# Mutating a minibinder against a Lentisphaera response regulatory domain

The target is a response regulatory domain-containing protein from Lentisphaera.

Target sequence: MSLYKSTFPAILLIESDPQMSEFFSRMISNCGYEVLTISSEDEFSSLNEDEIGIIHACIINELQDYDEFFKTYEYAFRSHNIKKAPIILITSGDEDLEPSVVSKTFHISRKVNFNFSELTEKIHDAILL

Starting minibinder: QEEEEEEEEERQEEIIEEFGNELLDRYFEEGDPDALKFFFKFLKYLNDPVLKRRLLRAYEARR

Modelled complex:
């Protein structure tokens, strides 16, 4: 019944460091968004259709295997006939990323001199897509 | 517009400073050793030298 009803847009945060996850959750919540947190890409496979349906953007703080995750991510949305939520990647540097990763992400934020206002703006932009 | 952006930046700075001070309290008052390790890692991410200096002073005041 409520599968089509998104009460509040949520941001999926994938972050293995609990204190970094807590910090990002506070910053995202201050923007007015609900936060769904998982500590690893393995936990993403456990999300059900209702949880997938509320995700309006995904923030990822570094992964081990981007290609495998992106395939799983795309399949989860497609299999439920839901528009894929854009991905924002946080990384140590964009020079080390393969072109396929860059092309599949909406925005890439660098950890060095991290700009929280820019991240907030890109979250807002992603949700409006 | 400019006032709304300044207010947002001030709220972000408040959250950053509050979180930094909470990490220090977790270490000095509650004895959580991981909190101090993360505090210094957290400082490395900041791009605001004024906030870094204030948080370092807060650390020294508790030490």
């Amino acid at each position: 019944m409520s599968l089509y009803k998104s009460t509040f847009p949520a941001i999926l945060l994938i972050e293995s460091d609990p204190q970094m996850s807590e910090f990002f959750s506070r910053m995202i919540s201050n923007c007015g968004y609900e936060v769904l947190t998982i500590s690893s890409e393995d936990e993403f496979s456990s999300l059900n259709e209702d949880e997938i349906g509320i995700i309006h953007a995904c923030i990822i703080n570094e992964l081990q295997d981007y290609d495998e995750f992106f395939k799983t991510y795309e399949y989860a949305f497609r299999s439920h006939n839901i528009k894929k939520a854009p991905i924002i990647l946080i990384t140590s540097g964009d020079e080390d990323l393969e072109p396929s990763v860059v092309s599949k992400t909406f925005h890439i934020s660098r950890k060095v001199n991290f700009n929280f206002s820019e991240l907030t703006e890109k979250i807002h932009d992603a949700i409006l897509l | 517009q400019e006032e709304e952006e300044e207010e947002e930046e001030e709220r972000q700075e408040e959250i950053i400073e509050e979180f930094g001070n909470e990490l220090l309290d977790r270490y000095f008052e509650e004895g959580d050793p991981d909190a101090l390790k993360f505090f210094f890692k957290f400082l490395k991410y900041l791009n605001d030298p004024v906030l870094k200096r204030r948080l370092l002073r807060a650390y020294e005041a508790r030490r």

All structures here are computer models, and the binding effects are predicted from their interfaces rather than measured.

## Trial 1: Phe38→Tyr

The predicted effect of Phe38→Tyr on binding is unfavorable. Phe38, in the binder's second helix, rests against the target's Asp17, Gln19 and Met20, while tyrosine keeps only Gln19. The added hydroxyl gains no hydrogen bond and may push the ring out of place. The starting sequence remains the working design.

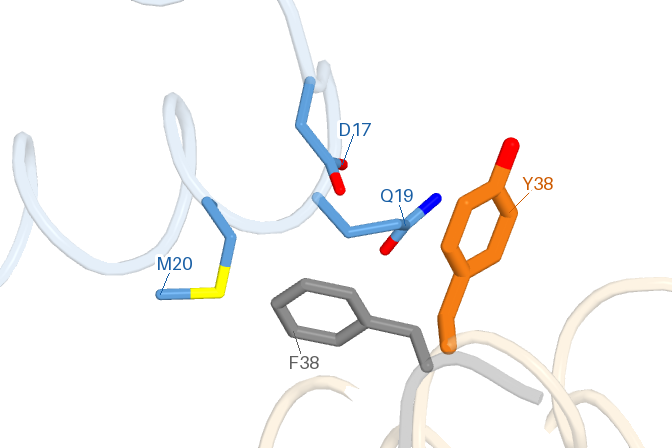
Phe38→Tyr beside target Asp17, Gln19 and Met20, with the old side chain gray, the new one orange and target residues blue. Here and below, any dashes link polar atoms that lie close in one sampled model; only those that persist from model to model count as bonds in the text.

## Trial 2: Glu9→Lys and Leu46→Arg

For binding to the target, Glu9→Lys with Leu46→Arg is predicted to be detrimental. In the first helix, position 9 loses its faint contact with target Ser117. In the loop after the second helix, Leu46 grazes target Asn113 and Phe116, whereas arginine grazes Phe23 and Phe116.

Binder Ile16 also loses target Phe116, and binder Tyr45 loses its backbone hydrogen bond with target Phe114. A charge beside aromatic rings may be disruptive, but the two mutations cannot be separated. Neither is kept.

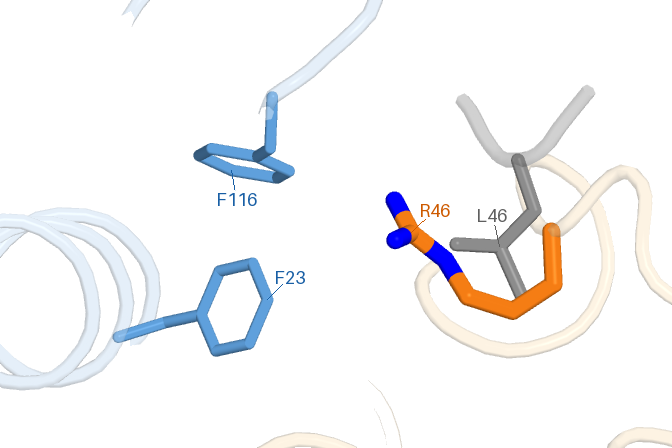
Leu46→Arg near target Phe23 and Phe116.

## Trial 3: Glu17→Leu

Glu17→Leu appears inconsequential for predicted binding. Neither side chain makes a lasting contact with the target from this spot on the first helix, so leucine presumably has nothing there to bury itself against. Glu17 stays.

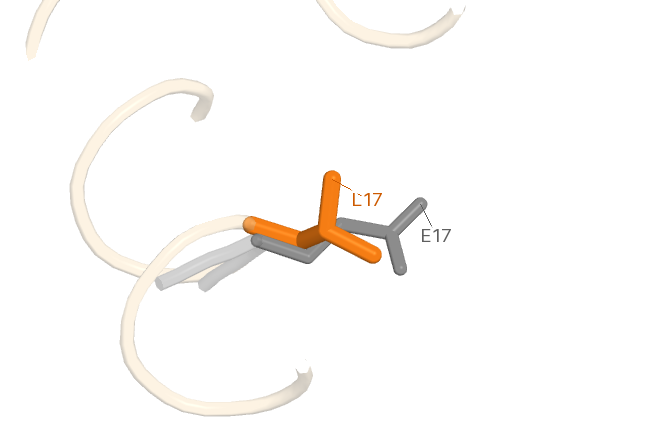
Glu17→Leu, with no target residue close enough to draw.

## Trial 4: Gln12→Tyr and Ile15→Leu

Together, Gln12→Tyr and Ile15→Leu have an unfavorable effect on computed binding. Gln12, in the first helix, packs against target Met27 and Phe116 and hydrogen-bonds to Ser117 and Thr120. Tyrosine keeps the packing but makes neither bond.

A turn along, Ile15 lies against target Met27 and Asn30, while leucine shifts to Phe23, Arg26 and Met27. Binder Tyr45 also loses its backbone bond to the target. The missing hydrogen bonds are a plausible cost, and both mutations are dropped.

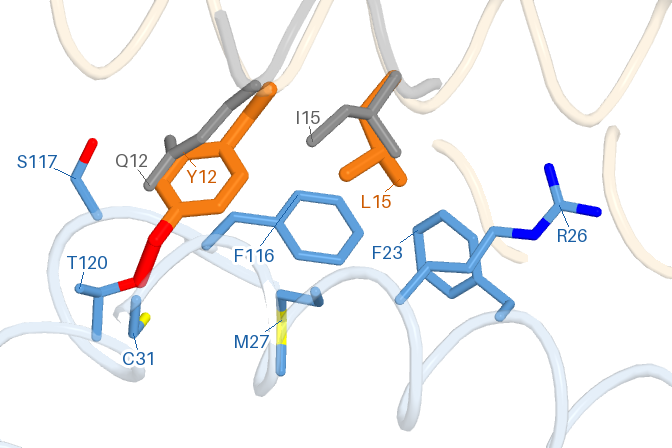
Gln12→Tyr and Ile15→Leu among target residues including Phe23, Met27, Phe116, Ser117 and Thr120.

## Trial 5: Arg11→Lys, Ile15→Val and Phe38→Ile

For predicted binding, the combination of Arg11→Lys, Ile15→Val and Phe38→Ile is strongly detrimental. Beforehand, Arg11 brushes target Asn30, Ile15 covers Met27 and Asn30, and Phe38 covers Asp17, Gln19 and Met20. Afterward, the binder has no reliable placement, so there are no new contacts to read. Shrinking hydrophobic side chains on both helices may remove too much packing. None of the three is kept.

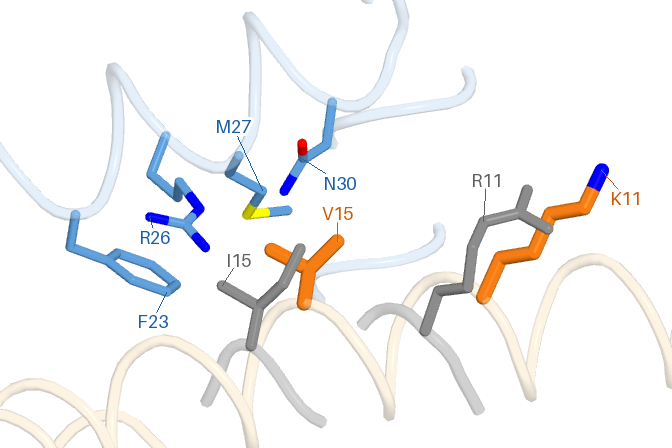
Ile15→Val and Arg11→Lys with target Phe23, Arg26, Met27 and Asn30.

## Trial 6: Glu8→Asp

Glu8→Asp appears detrimental to binding in the model. Glu8, early in the first helix, just reaches target Thr120, and the shorter aspartate makes no steady contact. Elsewhere, binder Arg11 gains a hydrogen bond to target Asn30, while binder Phe38 loses target Asp17. These small shifts explain little, though aspartate's poorer fit in helices could contribute. Glu8 stays.

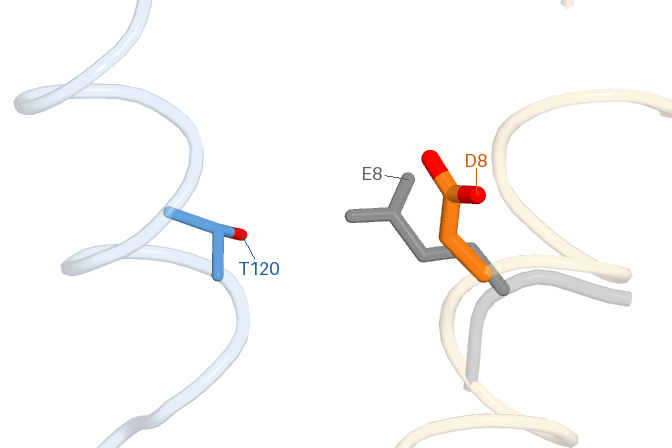
Glu8→Asp near target Thr120.

## Trial 7: Phe19→Tyr and Leu46→His

The expected effect of Phe19→Tyr with Leu46→His on binding is strongly unfavorable. Phe19, in the first helix, sits against the target's Glu22, Phe23 and Arg26, while Leu46 makes only glancing contacts. The mutant cannot be positioned on the target with confidence. Both changes add polarity to hydrophobic side chains, and either could be responsible. The working design is unchanged.

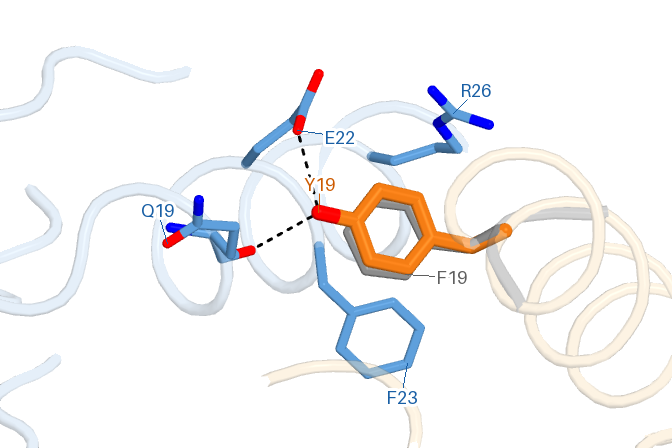
Phe19→Tyr with target Gln19, Glu22, Phe23 and Arg26.

## Trial 8: Ile16→Leu and Asp32→Arg

For binding to the target, Ile16→Leu with Asp32→Arg is computed to be highly detrimental. Ile16 packs from the first helix against target Phe23 and Phe116, and Asp32, in the loop between the first two helices, skims target Gln19. Again, no trustworthy bound arrangement emerges. Leucine's different branching may fit the rings poorly, but the charge reversal could matter too. Both are discarded.

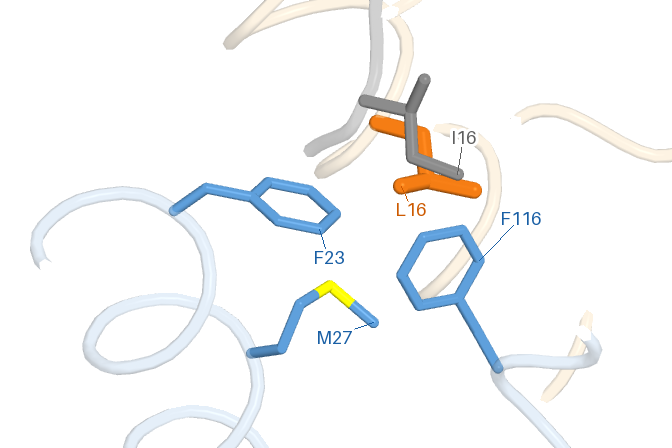
Ile16→Leu with target Phe23, Met27 and Phe116.

## Trial 9: Arg26→Leu

Arg26→Leu appears highly detrimental to predicted binding. The binder's Arg26, in the first helix, forms a salt bridge with the target's Glu22, although it also lies near the target's own Arg26. Leucine makes no stable contact, and binder Tyr45 loses its backbone bond as well.

Like-charge pairings disappear, both between the arginines and between the two chains' Glu22 residues. The salt bridge seems to be worth more than that relief, and the arginine stays.

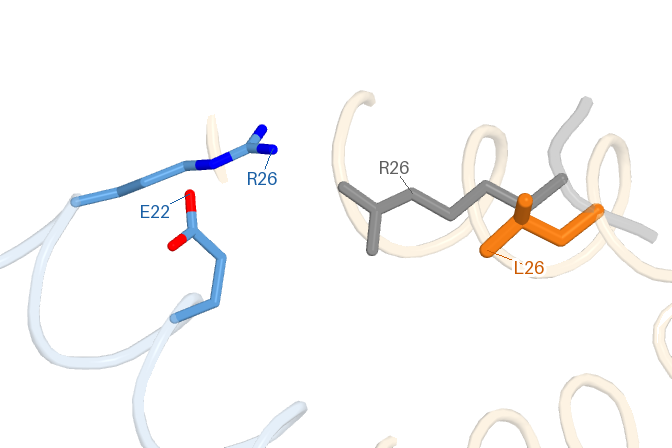
Binder Arg26→Leu opposite target Glu22 and Arg26.

## Trial 10: Glu8→Gln and Lys44→Gly

The predicted effect of Glu8→Gln with Lys44→Gly on binding is favorable. Where Glu8 only grazes target Thr120, glutamine also lightly touches Asn30 and Cys31. Position 44, in the second helix, has no steady target contact before or after. Binder Arg11 gains a hydrogen bond to target Asn30, while binder Lys41 loses its salt bridge with target Asp17.

An uncharged residue may settle more easily at position 8, though neither mutation can be credited alone. Both enter the working design.

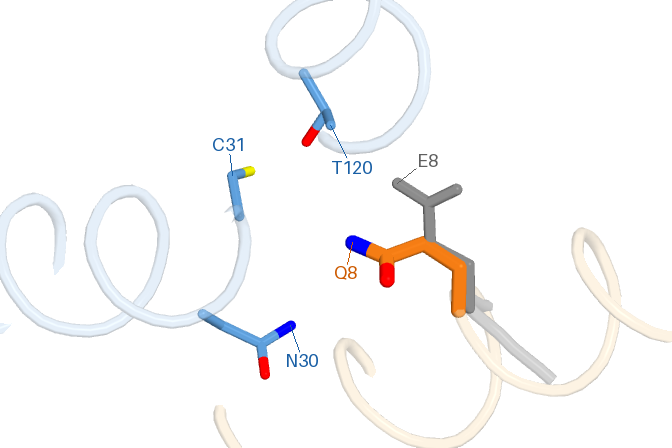
Glu8→Gln near target Asn30, Cys31 and Thr120.

## Trial 11: Ala35→Arg and Leu46→Ile

For modelled binding, Ala35→Arg with Leu46→Ile is detrimental. Ala35, in the second helix, hardly reaches target Gln19, whereas arginine packs against it and adds a hydrogen bond. Ile46 gives up leucine's light contacts.

Binder Lys41 regains its salt bridge, and binder Tyr45 trades its backbone bond with target Phe114 for packing on that residue and a hydrogen bond to Lys111. These apparent gains leave the outcome unexplained. Neither mutation is kept.

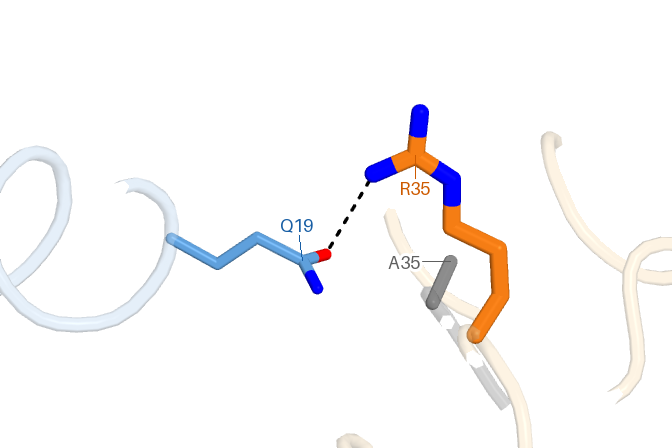
Ala35→Arg beside target Gln19.

## Trial 12: Gln12→Tyr and Arg26→Asn

Gln12→Tyr with Arg26→Asn appears severely detrimental to computed binding. Tyr12 holds on to target Met27 and the hydrogen bond to Thr120, but loses Phe116 and the bond to Ser117. Asn26 loses both the salt bridge with target Glu22 and a hydrogen bond that arginine makes to Gln19 in the working design. Binder Arg11 also loses its bond to target Asn30.

Given trial 9, removing the arginine could account for much of the drop. Both mutations are dropped.

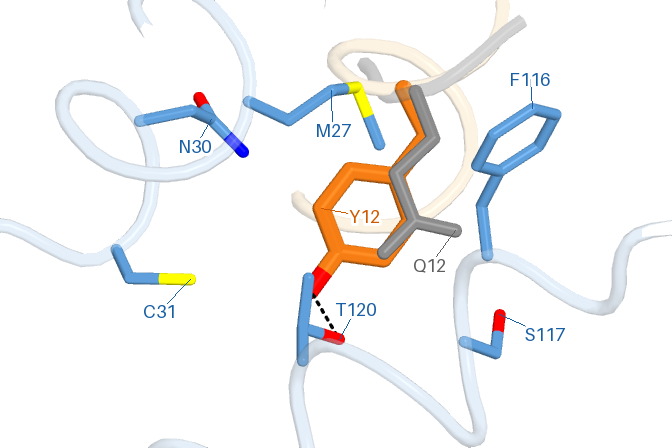
Gln12→Tyr among target residues including Met27, Phe116, Ser117 and Thr120.

## Trial 13: Gln8→Ile

Gln8→Ile has a favorable predicted effect on binding. Glutamine's light touches give way to packing against target Cys31 and a hydrogen bond from the binder's backbone to Asn30. The gain comes even though binder Arg11 loses its hydrogen bond to target Asn30 and binder Gln12 loses its bond to Ser117. A compact hydrophobic side chain probably seats this end of the helix better than the polar ones tried. Ile8 joins the working design.

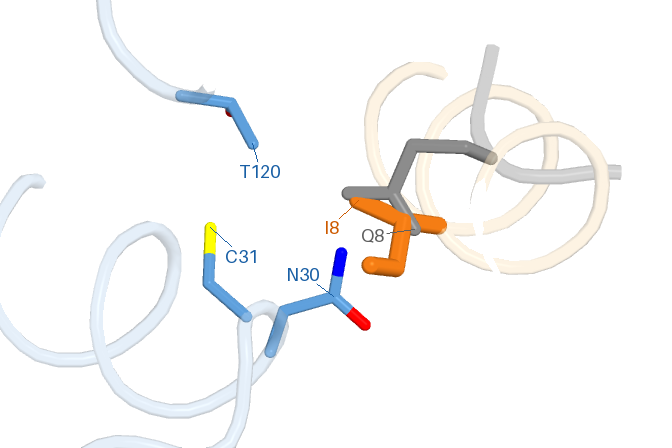
Gln8→Ile beside target Asn30, Cys31 and Thr120.

## Trial 14: Leu23→Val, Leu46→Val and Asn47→Asp

For binding to the target, the trio of Leu23→Val, Leu46→Val and Asn47→Asp is predicted to be beneficial. Yet each position loses contact. Val23, in the first helix, only brushes target Gln19, where leucine packs against it. In the loop, Val46 has no steady partner, and Asp47 keeps target Asn113 but loses the hydrogen bond to Phe114's backbone.

Elsewhere, binder Ile16 moves from target Phe116 to Met27, binder Lys41 gains packing on Met20, and binder Arg26 gains a hydrogen bond to Gln19. Binder Ile8 and Phe19 lose their packing on target Cys31 and Gln19, respectively. The binder may be reseating as a whole, but the contacts give no clear cause. All three mutations carry forward.

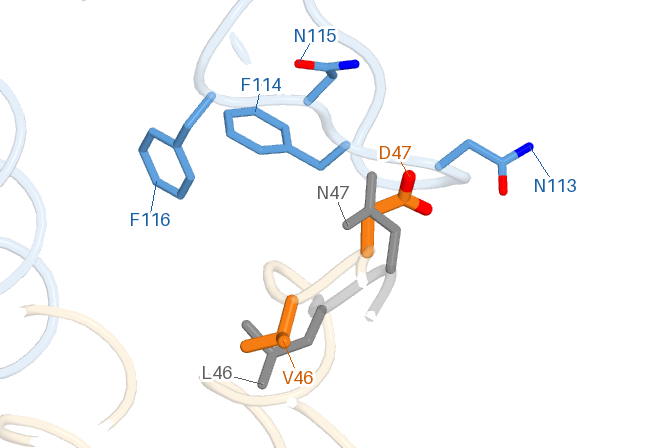
Asn47→Asp and Leu46→Val beside target Asn113, Phe114, Asn115 and Phe116.

## Trial 15: Glu9→Tyr

Glu9→Tyr appears to make little difference to predicted binding. Glutamate only skims target Ser117, while tyrosine lies against Ser117 and Thr120, and binder Ile15 picks up target Phe23. Covering small polar residues at the edge of the site may be worth little. Glu9 stays.

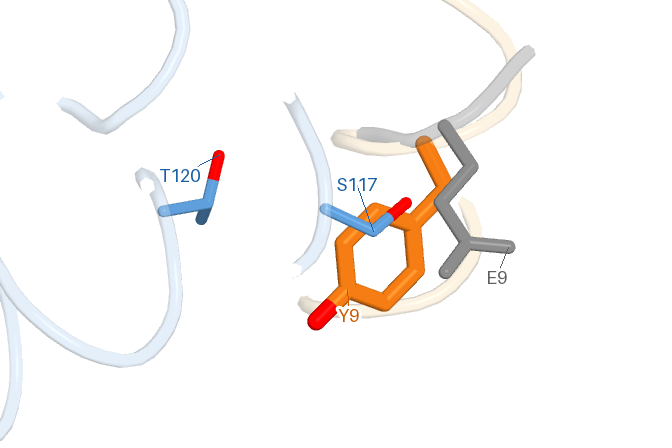
Glu9→Tyr near target Ser117 and Thr120.

## Trial 16: Asp34→Tyr

The computed effect of Asp34→Tyr on binding is about nil. Asp34, early in the second helix, makes slight contact with target Gln19. Tyrosine packs against Asp17 and Gln19 and hydrogen-bonds to Asp17. That bond may merely replace one these groups would make with water. Asp34 stays.

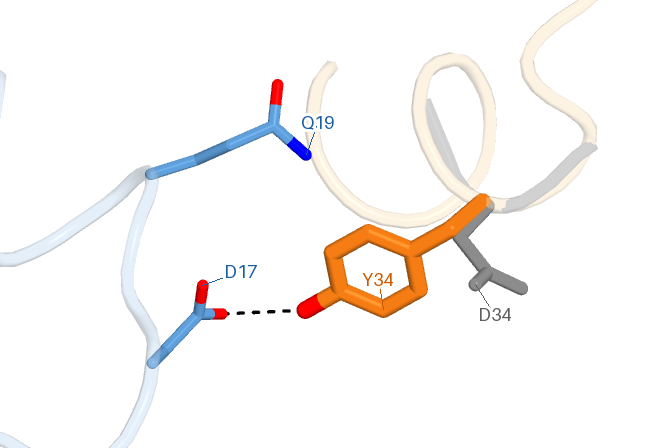
Asp34→Tyr beside target Asp17 and Gln19.

## Trial 17: Ile15→Gln

For predicted binding, Ile15→Gln is strongly detrimental. Ile15 now packs against target Arg26, Met27 and Asn30, and glutamine keeps only the last two. Binder Ile8 and Arg11 both lose their hold on target Asn30. A flexible polar side chain is probably a poor cover for methionine, and the effect seems to spread along the helix. Ile15 stays.

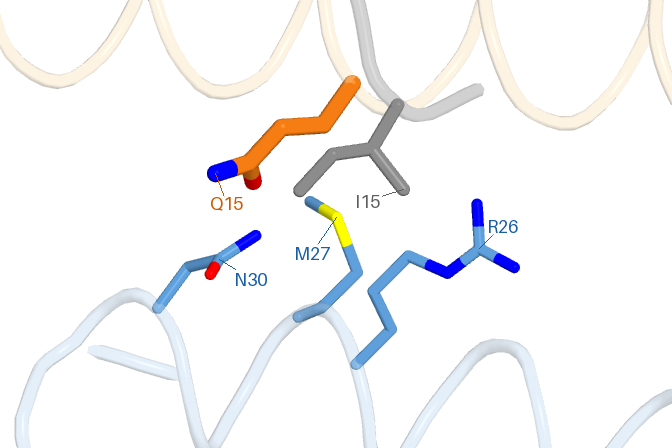
Ile15→Gln with target Arg26, Met27 and Asn30.

## The final design

The best design is the one from trial 14, carrying Glu8→Ile, Leu23→Val, Lys44→Gly, Leu46→Val and Asn47→Asp. It is predicted to bind far better than the starting minibinder, and its interface is modelled with confidence.

Final sequence: QEEEEEEIEERQEEIIEEFGNEVLDRYFEEGDPDALKFFFKFLGYVDDPVLKRRLLRAYEARR

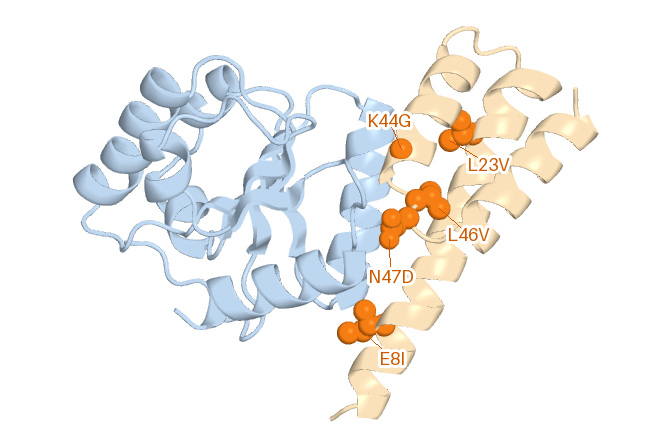
The final complex, with the target pale blue, the binder pale orange and the side chains that differ from the start as orange spheres.

## What this target wants

The predictions favor hydrophobic side chains over the target's Met20, Phe23 and Met27. The binder's first helix supplies Ile15, Ile16 and Phe19, and its second supplies Phe38, Phe42 and Tyr45. Single mutations support isoleucine over glutamine at 15 and phenylalanine over tyrosine at 38. The evidence for Ile16 and Phe19 comes from paired mutations, and Phe42 and Tyr45 are untested.

Around that core, the models favor arginine at binder position 26, paired with target Glu22, and isoleucine at position 8, near target Asn30. In the final model, binder Gln12 hydrogen-bonds to target Thr120, Lys41 pairs with Asp17, and Tyr45 hydrogen-bonds to Asn61. Gly44, Val23, Val46 and Asp47 are supported only as parts of combinations.

The predictions argue against removing the binder's Arg26, adding polarity at 15 or 38, and placing an acidic residue at 8. Tyrosine at 12 also fares worse in both combinations tried. Extra contacts at the rim, such as those from tyrosine at 9 or 34, bring no clear predicted gain.